User: The target is a DUF58 domain-containing protein.

Target sequence: MATVTFRDETTTGRATAEWQVAGQPARMTVRELIRLRVREEVTRHNARPGDRFHGLVRPDDAETELDGHRLREPRRIDWERQAEIAEHAFLANGFFVLLGDRQAEDLDEVVDLDTAPGAVFVKLVALAGG

Starting binder: SLVARLSFRMPGGFRLNLKFYNLDDKPDAVNYYLEASYPPDLTPEQRGKAIELARYLARRNGLPESSITAEEEVFDPDSGRNVLRTTFDLSR

Computed backbone of the complex, before any changes:
Amino acid sequence: MATVTFRDETTTGRATAEWQVAGQPARMTVRELIRLRVREEVTRHNARPGDRFHGLVRPDDAETELDGHRLREPRRIDWERQAEIAEHAFLANGFFVLLGDRQAEDLDEVVDLDTAPGAVFVKLVALAGG
Amino acid sequence: SLVARLSFRMPGGFRLNLKFYNLDDKPDAVNYYLEASYPPDLTPEQRGKAIELARYLARRNGLPESSITAEEEVFDPDSGRNVLRTTFDLSR
Repeated sequence: MATVTFRDETTTGRATAEWQVAGQPARMTVRELIRLRVREEVTRHNARPGDRFHGLVRPDDAETELDGHRLREPRRIDWERQAEIAEHAFLANGFFVLLGDRQAEDLDEVVDLDTAPGAVFVKLVALAGG
Repeated sequence: SLVARLSFRMPGGFRLNLKFYNLDDKPDAVNYYLEASYPPDLTPEQRGKAIELARYLARRNGLPESSITAEEEVFDPDSGRNVLRTTFDLSR
């Protein structure tokens, strides 16, 4: 069993989040890593549902703001739907998954957590903020 | 000497290639050089994102923007790509 370290970074800000999820297989696909982190963030949101989701990607019927994704109304989020959205965003390079300094490019790529202890999720900051 | 080579698939379907160089060739090196290459026909938004990522990766590797002493963009006719060359001096 392995512990996965997730870290979230932006390319221009100082905001960094880091957390760990224990009890994982020693080898996981990139798809499984993305789905794991999405399930964790959705579970956190659904424990106290508000009108802001602080997850990796924008859920349905929401607006991305500087402080997360604002929902039209407070609601629970379906983690499986959210995982599908995140996988699509990954394939479109809406965020990067770094293993060391290397970009993971394939959802079916296998990561050995004994040799690659964590994943960094990186978002490019929108330049249209003018 | 070349110390790292990275390649990224960017939004919009182009590649950003990065080469990091140590210019001092000794254990206490403070002079570094980054070549970032990309297609010459990027939109301003695409070019901005490529440079943003290059700067981020430089910071992750101990090369902050505050250490930049020179930067120029040139077209390389052999590769057909633009190359942004950034010089870093960590003694600053």

Model: All structures and binding outcomes here are computed predictions, not laboratory measurements.

User: The first round is S7T+F8M, in the binder's first strand. S7 grazes target Q103 and E105, while F8 rests against target L98 and Q103. What happens?

Model: Predicted binding is much weaker, so the starting binder remains the incumbent, the best design so far. M8 meets target F96 and Q103 but leaves L98, and T7 only brushes Q103. Binder R9 also loses its hydrogen bond to target N93, and binder R15 its salt bridge to target E105. The aromatic ring may help seat the strand, though neither mutation is tested alone.

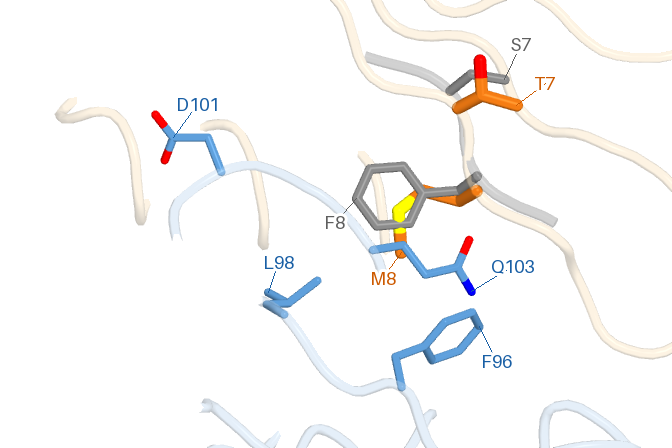
S7T+F8M with target F96, L98, D101 and Q103, showing old side chains in gray, new ones in orange and target residues in blue. Dashes in these pictures mark polar contacts in a single prediction; only those that persist from model to model count as bonds in the text.

User: What about S1R+Y56L? Binder S1 has no lasting target contact. Y56, in the binder's first helix, hydrogen-bonds to target E9 and lies against E9, T11 and V122.

Model: The pair brings a large predicted loss and is dropped. The variant cannot be placed reliably on the target, so its contacts are unknown. Y56L is the likelier cause, since leucine has neither tyrosine's broad ring nor its hydroxyl.

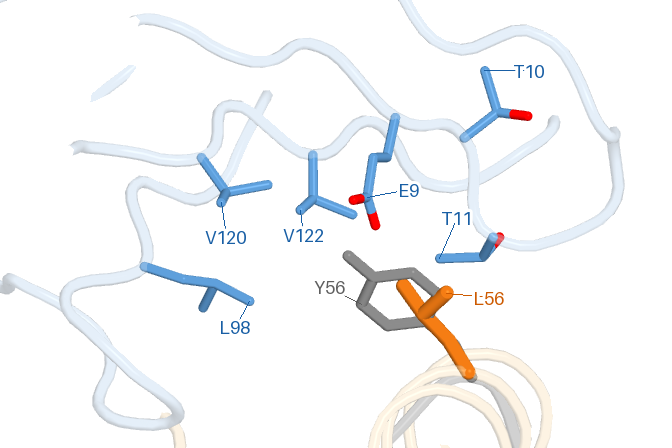
Y56L laid onto the earlier design's pose, with target E9, T11, L98 and V122.

User: Binder L6, in the first strand, leans on target D101. How does L6Y fare?

Model: It is predicted to weaken binding sharply, and L6 stays. Y6 still touches target D101, but binder R9 loses its hydrogen bond to target N93 and its backbone hydrogen bond to target Q103. The bulkier ring may push the strand out of alignment.

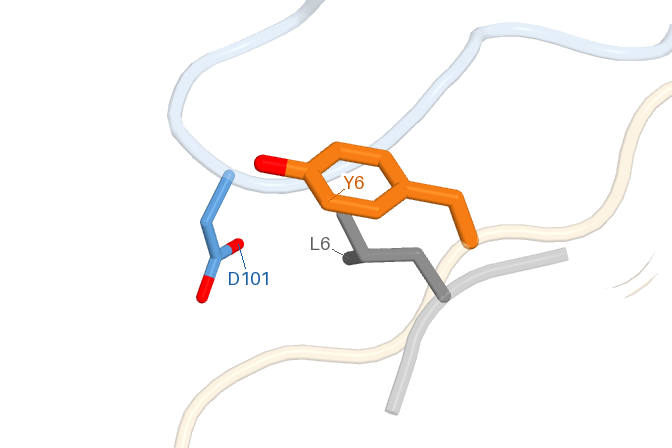
L6Y beside target D101.

User: And K49R+Y56L, both in the first helix? K49 touches target L124, and Y56 contacts target E9, T11 and V122.

Model: This is predicted to destabilize the complex greatly, so the incumbent stands. No dependable bound arrangement emerges. K49R keeps the positive charge, and Y56L is shared with the second round, so suspicion again falls on removing the tyrosine.

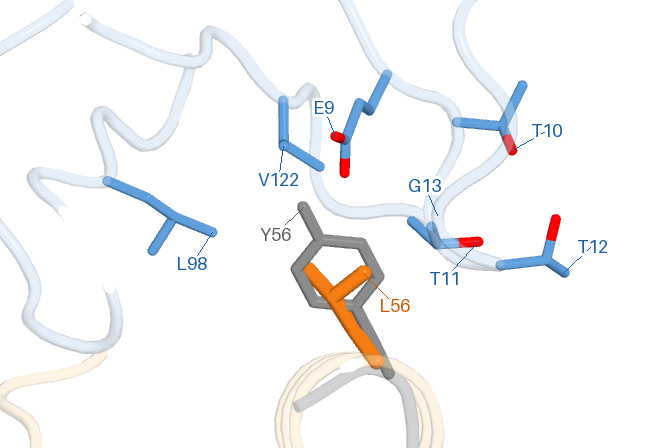
Y56L among target E9, T11, G13, L98 and V122.

User: Binder N61, in the same helix, hydrogen-bonds to target D101. What does N61R do?

Model: It gives a predicted gain, and this variant becomes the incumbent. R61 forms a salt bridge with target D101. A positive side chain probably complements that carboxylate better than a neutral amide does.

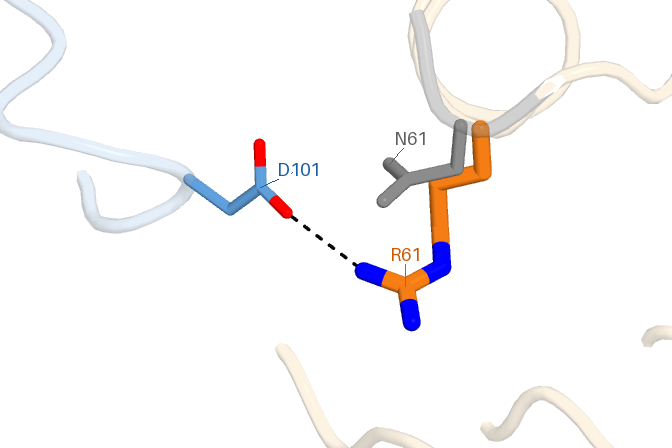
N61R next to target D101.

User: How does R61M compare, given that binder R61 pairs with target D101?

Model: Predicted binding is weaker, so R61 is kept. M61 finds no steady partner on the target. Methionine is long and flexible but uncharged, which suggests that arginine contributes through its charge and hydrogen bonding more than its length alone.

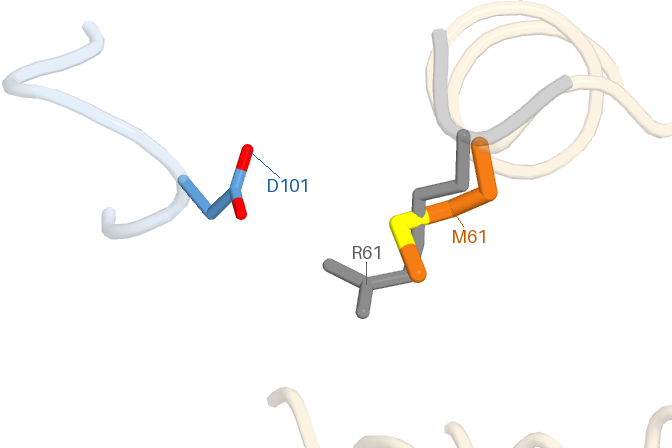
R61M with target D101.

User: Consider M10E+Y56P. M10, in the binder's first strand, sits against target F96, while Y56 bonds to target E9 and covers T11 and V122.

Model: The result is a large predicted loss, and neither mutation carries forward. The binder's placement becomes too uncertain to describe. Proline removes the ring and may distort the helix, while glutamate would put a charge beside hydrophobic target F96. Either or both could be responsible.

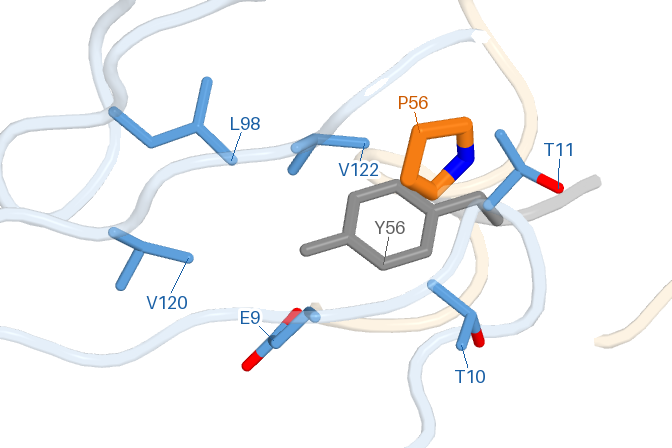
Y56P with target E9, T11, L98, V120 and V122.

User: What if M10N alone replaces the methionine that touches target F96?

Model: That is predicted to weaken binding, leaving the incumbent in place. N10 makes a backbone hydrogen bond to target N93 but gives up the F96 contact. Neighboring binder R9 loses hydrogen bonds to target N93 and the E105 backbone. A short polar side chain seems a poor match for the aromatic surface.

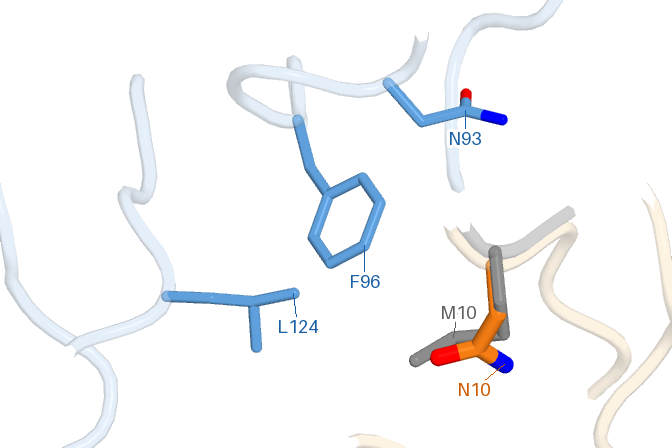
M10N near target N93, F96 and L124.

User: Binder E52, in the first helix, rests on target T11 and hydrogen-bonds to it and to the backbone of target V125. What comes of E52I?

Model: Predicted binding is about the same, and the incumbent keeps E52. I52 still touches target T11, without either hydrogen bond. Meanwhile, binder Y56 reaches target G13, and binder R59 contacts target T12 and bonds to its backbone. These additions may offset what is lost.

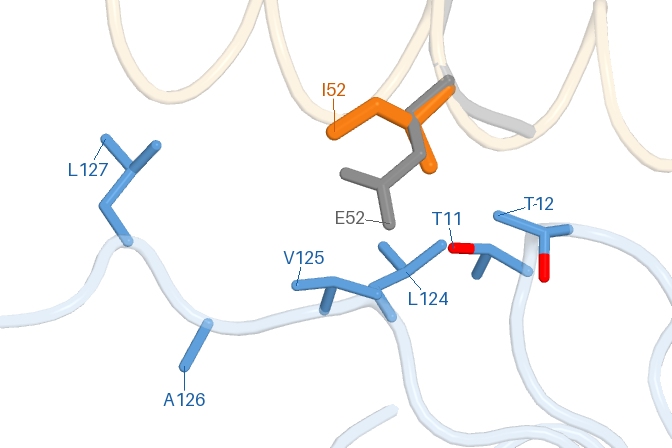
E52I with target T11, T12, L124 and V125.

User: Next is L53Q. This helix leucine of the binder nestles against target F96 and L124.

Model: The mutation is predicted to destabilize the complex severely and is set aside. Q53 only skims target F96. Binder M10 loses its own contact with that ring, and binder R9 loses its salt bridge to target E105. A polar amide probably disrupts a hydrophobic cluster that supports both helix and strand.

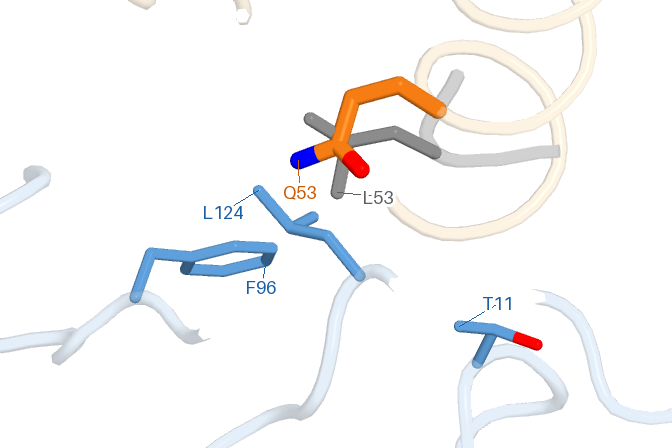
L53Q beside target T11, F96 and L124.

User: Returning to binder M10 and its contact with target F96, what does M10I give?

Model: A predicted loss, so methionine remains. I10 makes only glancing contact with target N93 and F96, while binder R9 stops packing against target N93 and binder K49 against target L124. Hydrophobicity alone appears insufficient. Both isoleucine and asparagine may lack the reach of methionine's unbranched chain.

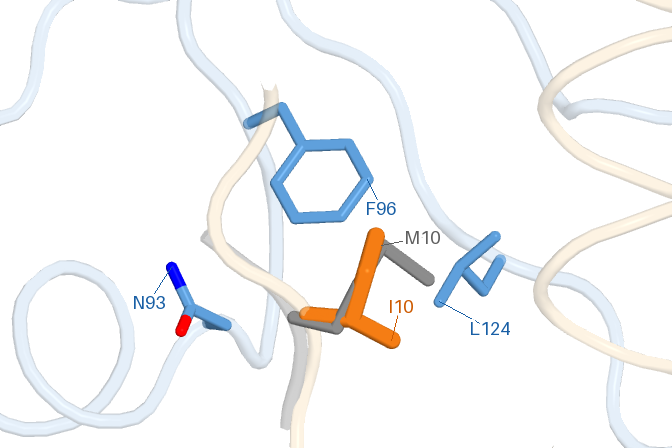
M10I with target N93, F96 and L124.

User: What about Y56R by itself? The binder's tyrosine hydrogen-bonds to target E9 and lies across T11 and V122.

Model: Predicted binding is far weaker, and Y56 is retained. Arginine could in principle pair with target E9, yet the variant has no reliable docked position. This single mutation shows that the site matters in the predictions, probably because a flexible charged chain cannot reproduce the ring's fit.

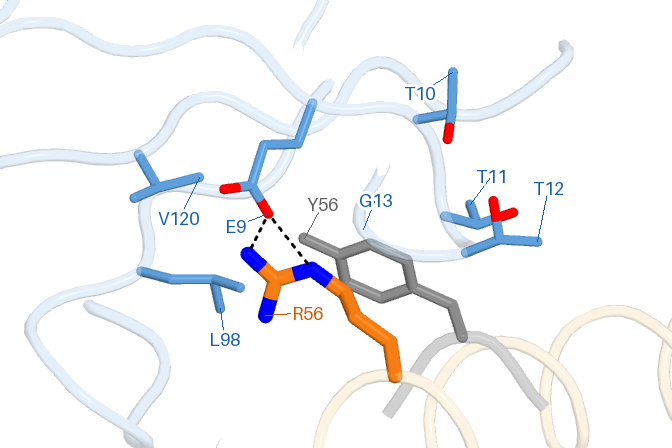
Y56R among target E9, T10, T11, L98 and V120.

User: How does Y33L+K49D do? Y33, in the binder's third strand, has no persistent target contact, and K49 on the helix touches target L124.

Model: The pair is predicted to strengthen binding, and both join N61R in the incumbent. L33 still has no steady target contact, D49 keeps touching target L124, and binder E52 now meets L124 too. These small changes do not clearly explain the gain, and neither mutation can be credited separately.

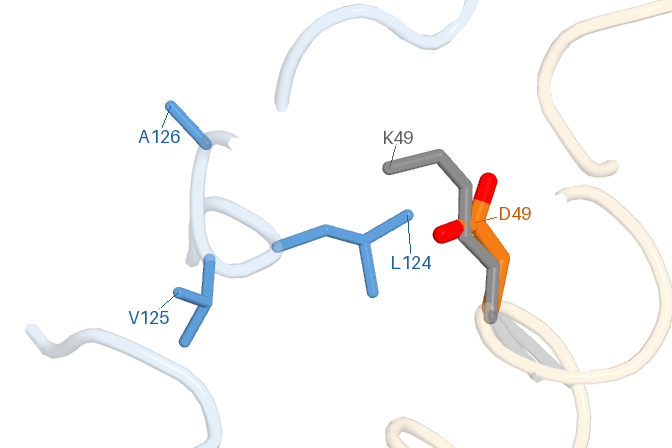
K49D near target L124, V125 and A126.

User: Binder R59, in the first helix, hydrogen-bonds to the backbone of target T11. What follows from R59I?

Model: It is predicted to stabilize the complex, so the incumbent takes on I59. Isoleucine trades the hydrogen bond for packing against target T12. Binder Y56 also picks up target T10, and binder L53 settles against target L124. A compact nonpolar side chain may fit this threonine-rich loop better than a long, mobile arginine.

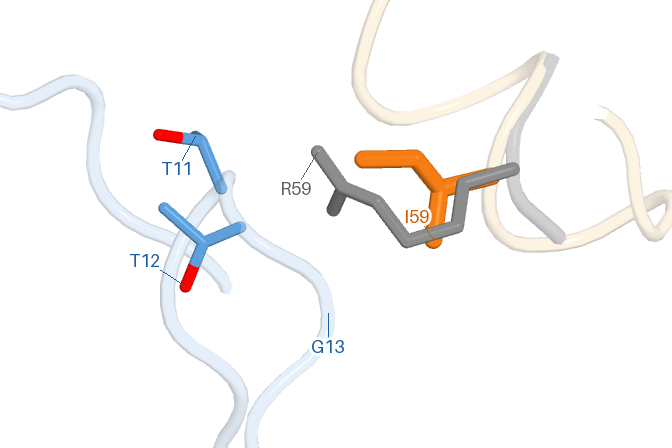
R59I with target T11, T12 and G13.

User: And L53F, where the binder's leucine contacts target F96 and L124?

Model: There is essentially no predicted change, and L53 stays. F53 touches the same target residues, though binder F8 loses target F96 and L98, and binder R9 its salt bridge to target E105. Set beside L53Q, this suggests that the site needs a hydrophobic group but gains nothing from extra bulk.

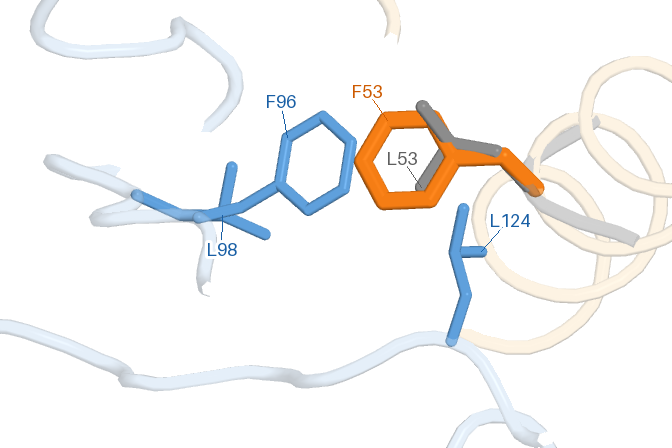
L53F beside target F96, L98 and L124.

User: What happens with Y56L+L57R in the helix? Y56 now hydrogen-bonds to target E9 and contacts E9, T10, T11, G13, L98 and V122. Binder L57 just brushes target L98.

Model: The predicted loss is large, and the incumbent is unchanged. L56 touches target T11, T12 and V122, and R57 forms a salt bridge with target E9. However, binder I59 leaves target T12, while binder R60 loses target L98 and G100 and sits near the like charge of target R7. The new bridge apparently cannot make up for the missing tyrosine and may itself displace R60.

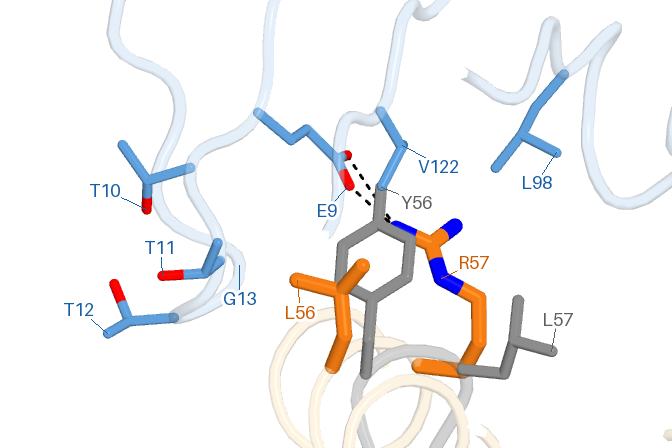
Y56L+L57R with target E9, T11, T12, L98 and V122.

User: Binder E52 now lies against target T11, L124 and V125, hydrogen-bonding to T11 and the V125 backbone. What does E52Q change?

Model: Predicted binding is roughly level, so the incumbent retains E52. Q52 preserves the same packing and hydrogen bonds, which suggests that the negative charge is dispensable here.

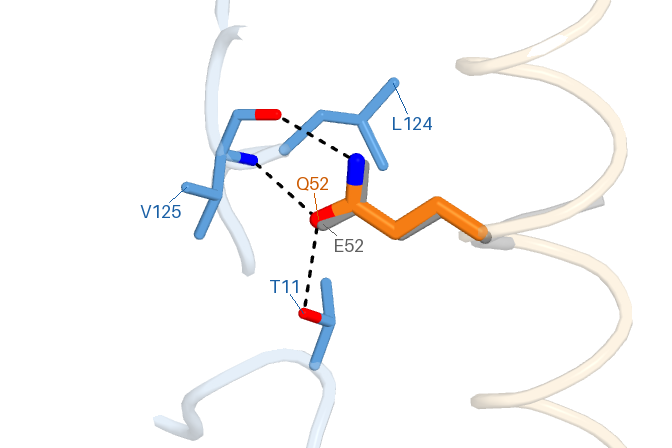
E52Q with target T11, L124 and V125.

User: Which design is best overall?

Model: The incumbent carrying Y33L+K49D+R59I+N61R. Its predicted binding is much stronger than the starting binder's, and its interface is modelled with confidence.

Final binder: SLVARLSFRMPGGFRLNLKFYNLDDKPDAVNYLLEASYPPDLTPEQRGDAIELARYLAIRRGLPESSITAEEEVFDPDSGRNVLRTTFDLSR

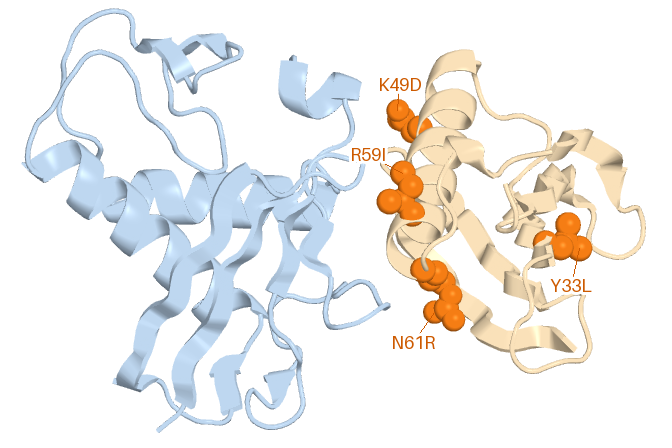
The whole final complex, with the target in pale blue, the binder in pale orange and side chains that differ from the start as orange spheres.

User: What does this target want from a binder?

Model: The predictions favor a helix and a strand that together cover the hydrophobic patch of target F96, L98, V122 and L124, with positive side chains meeting the acidic residues around it.

On the binder's helix, they favor tyrosine at 56, which bonds to target E9 and spans the neighboring loop and strands. Position 53 suits leucine or phenylalanine against target F96 and L124, position 59 isoleucine against target T12, and position 61 arginine opposite target D101. Position 52 is tolerant, accepting glutamate, glutamine or isoleucine. Binder L33 and D49 are supported only as a pair.

On the binder's strand, the predictions favor leucine at 6, methionine at 10 and probably phenylalanine at 8. Binder R9 and R15 form salt bridges with target E105, as binder R60 does with target E9, although no round mutates them.

The changes to avoid are those predicted to weaken binding: replacing binder Y56, putting polar side chains at 10 or 53, shortening 10 to isoleucine, enlarging 6 to tyrosine, or removing the positive charge at 61.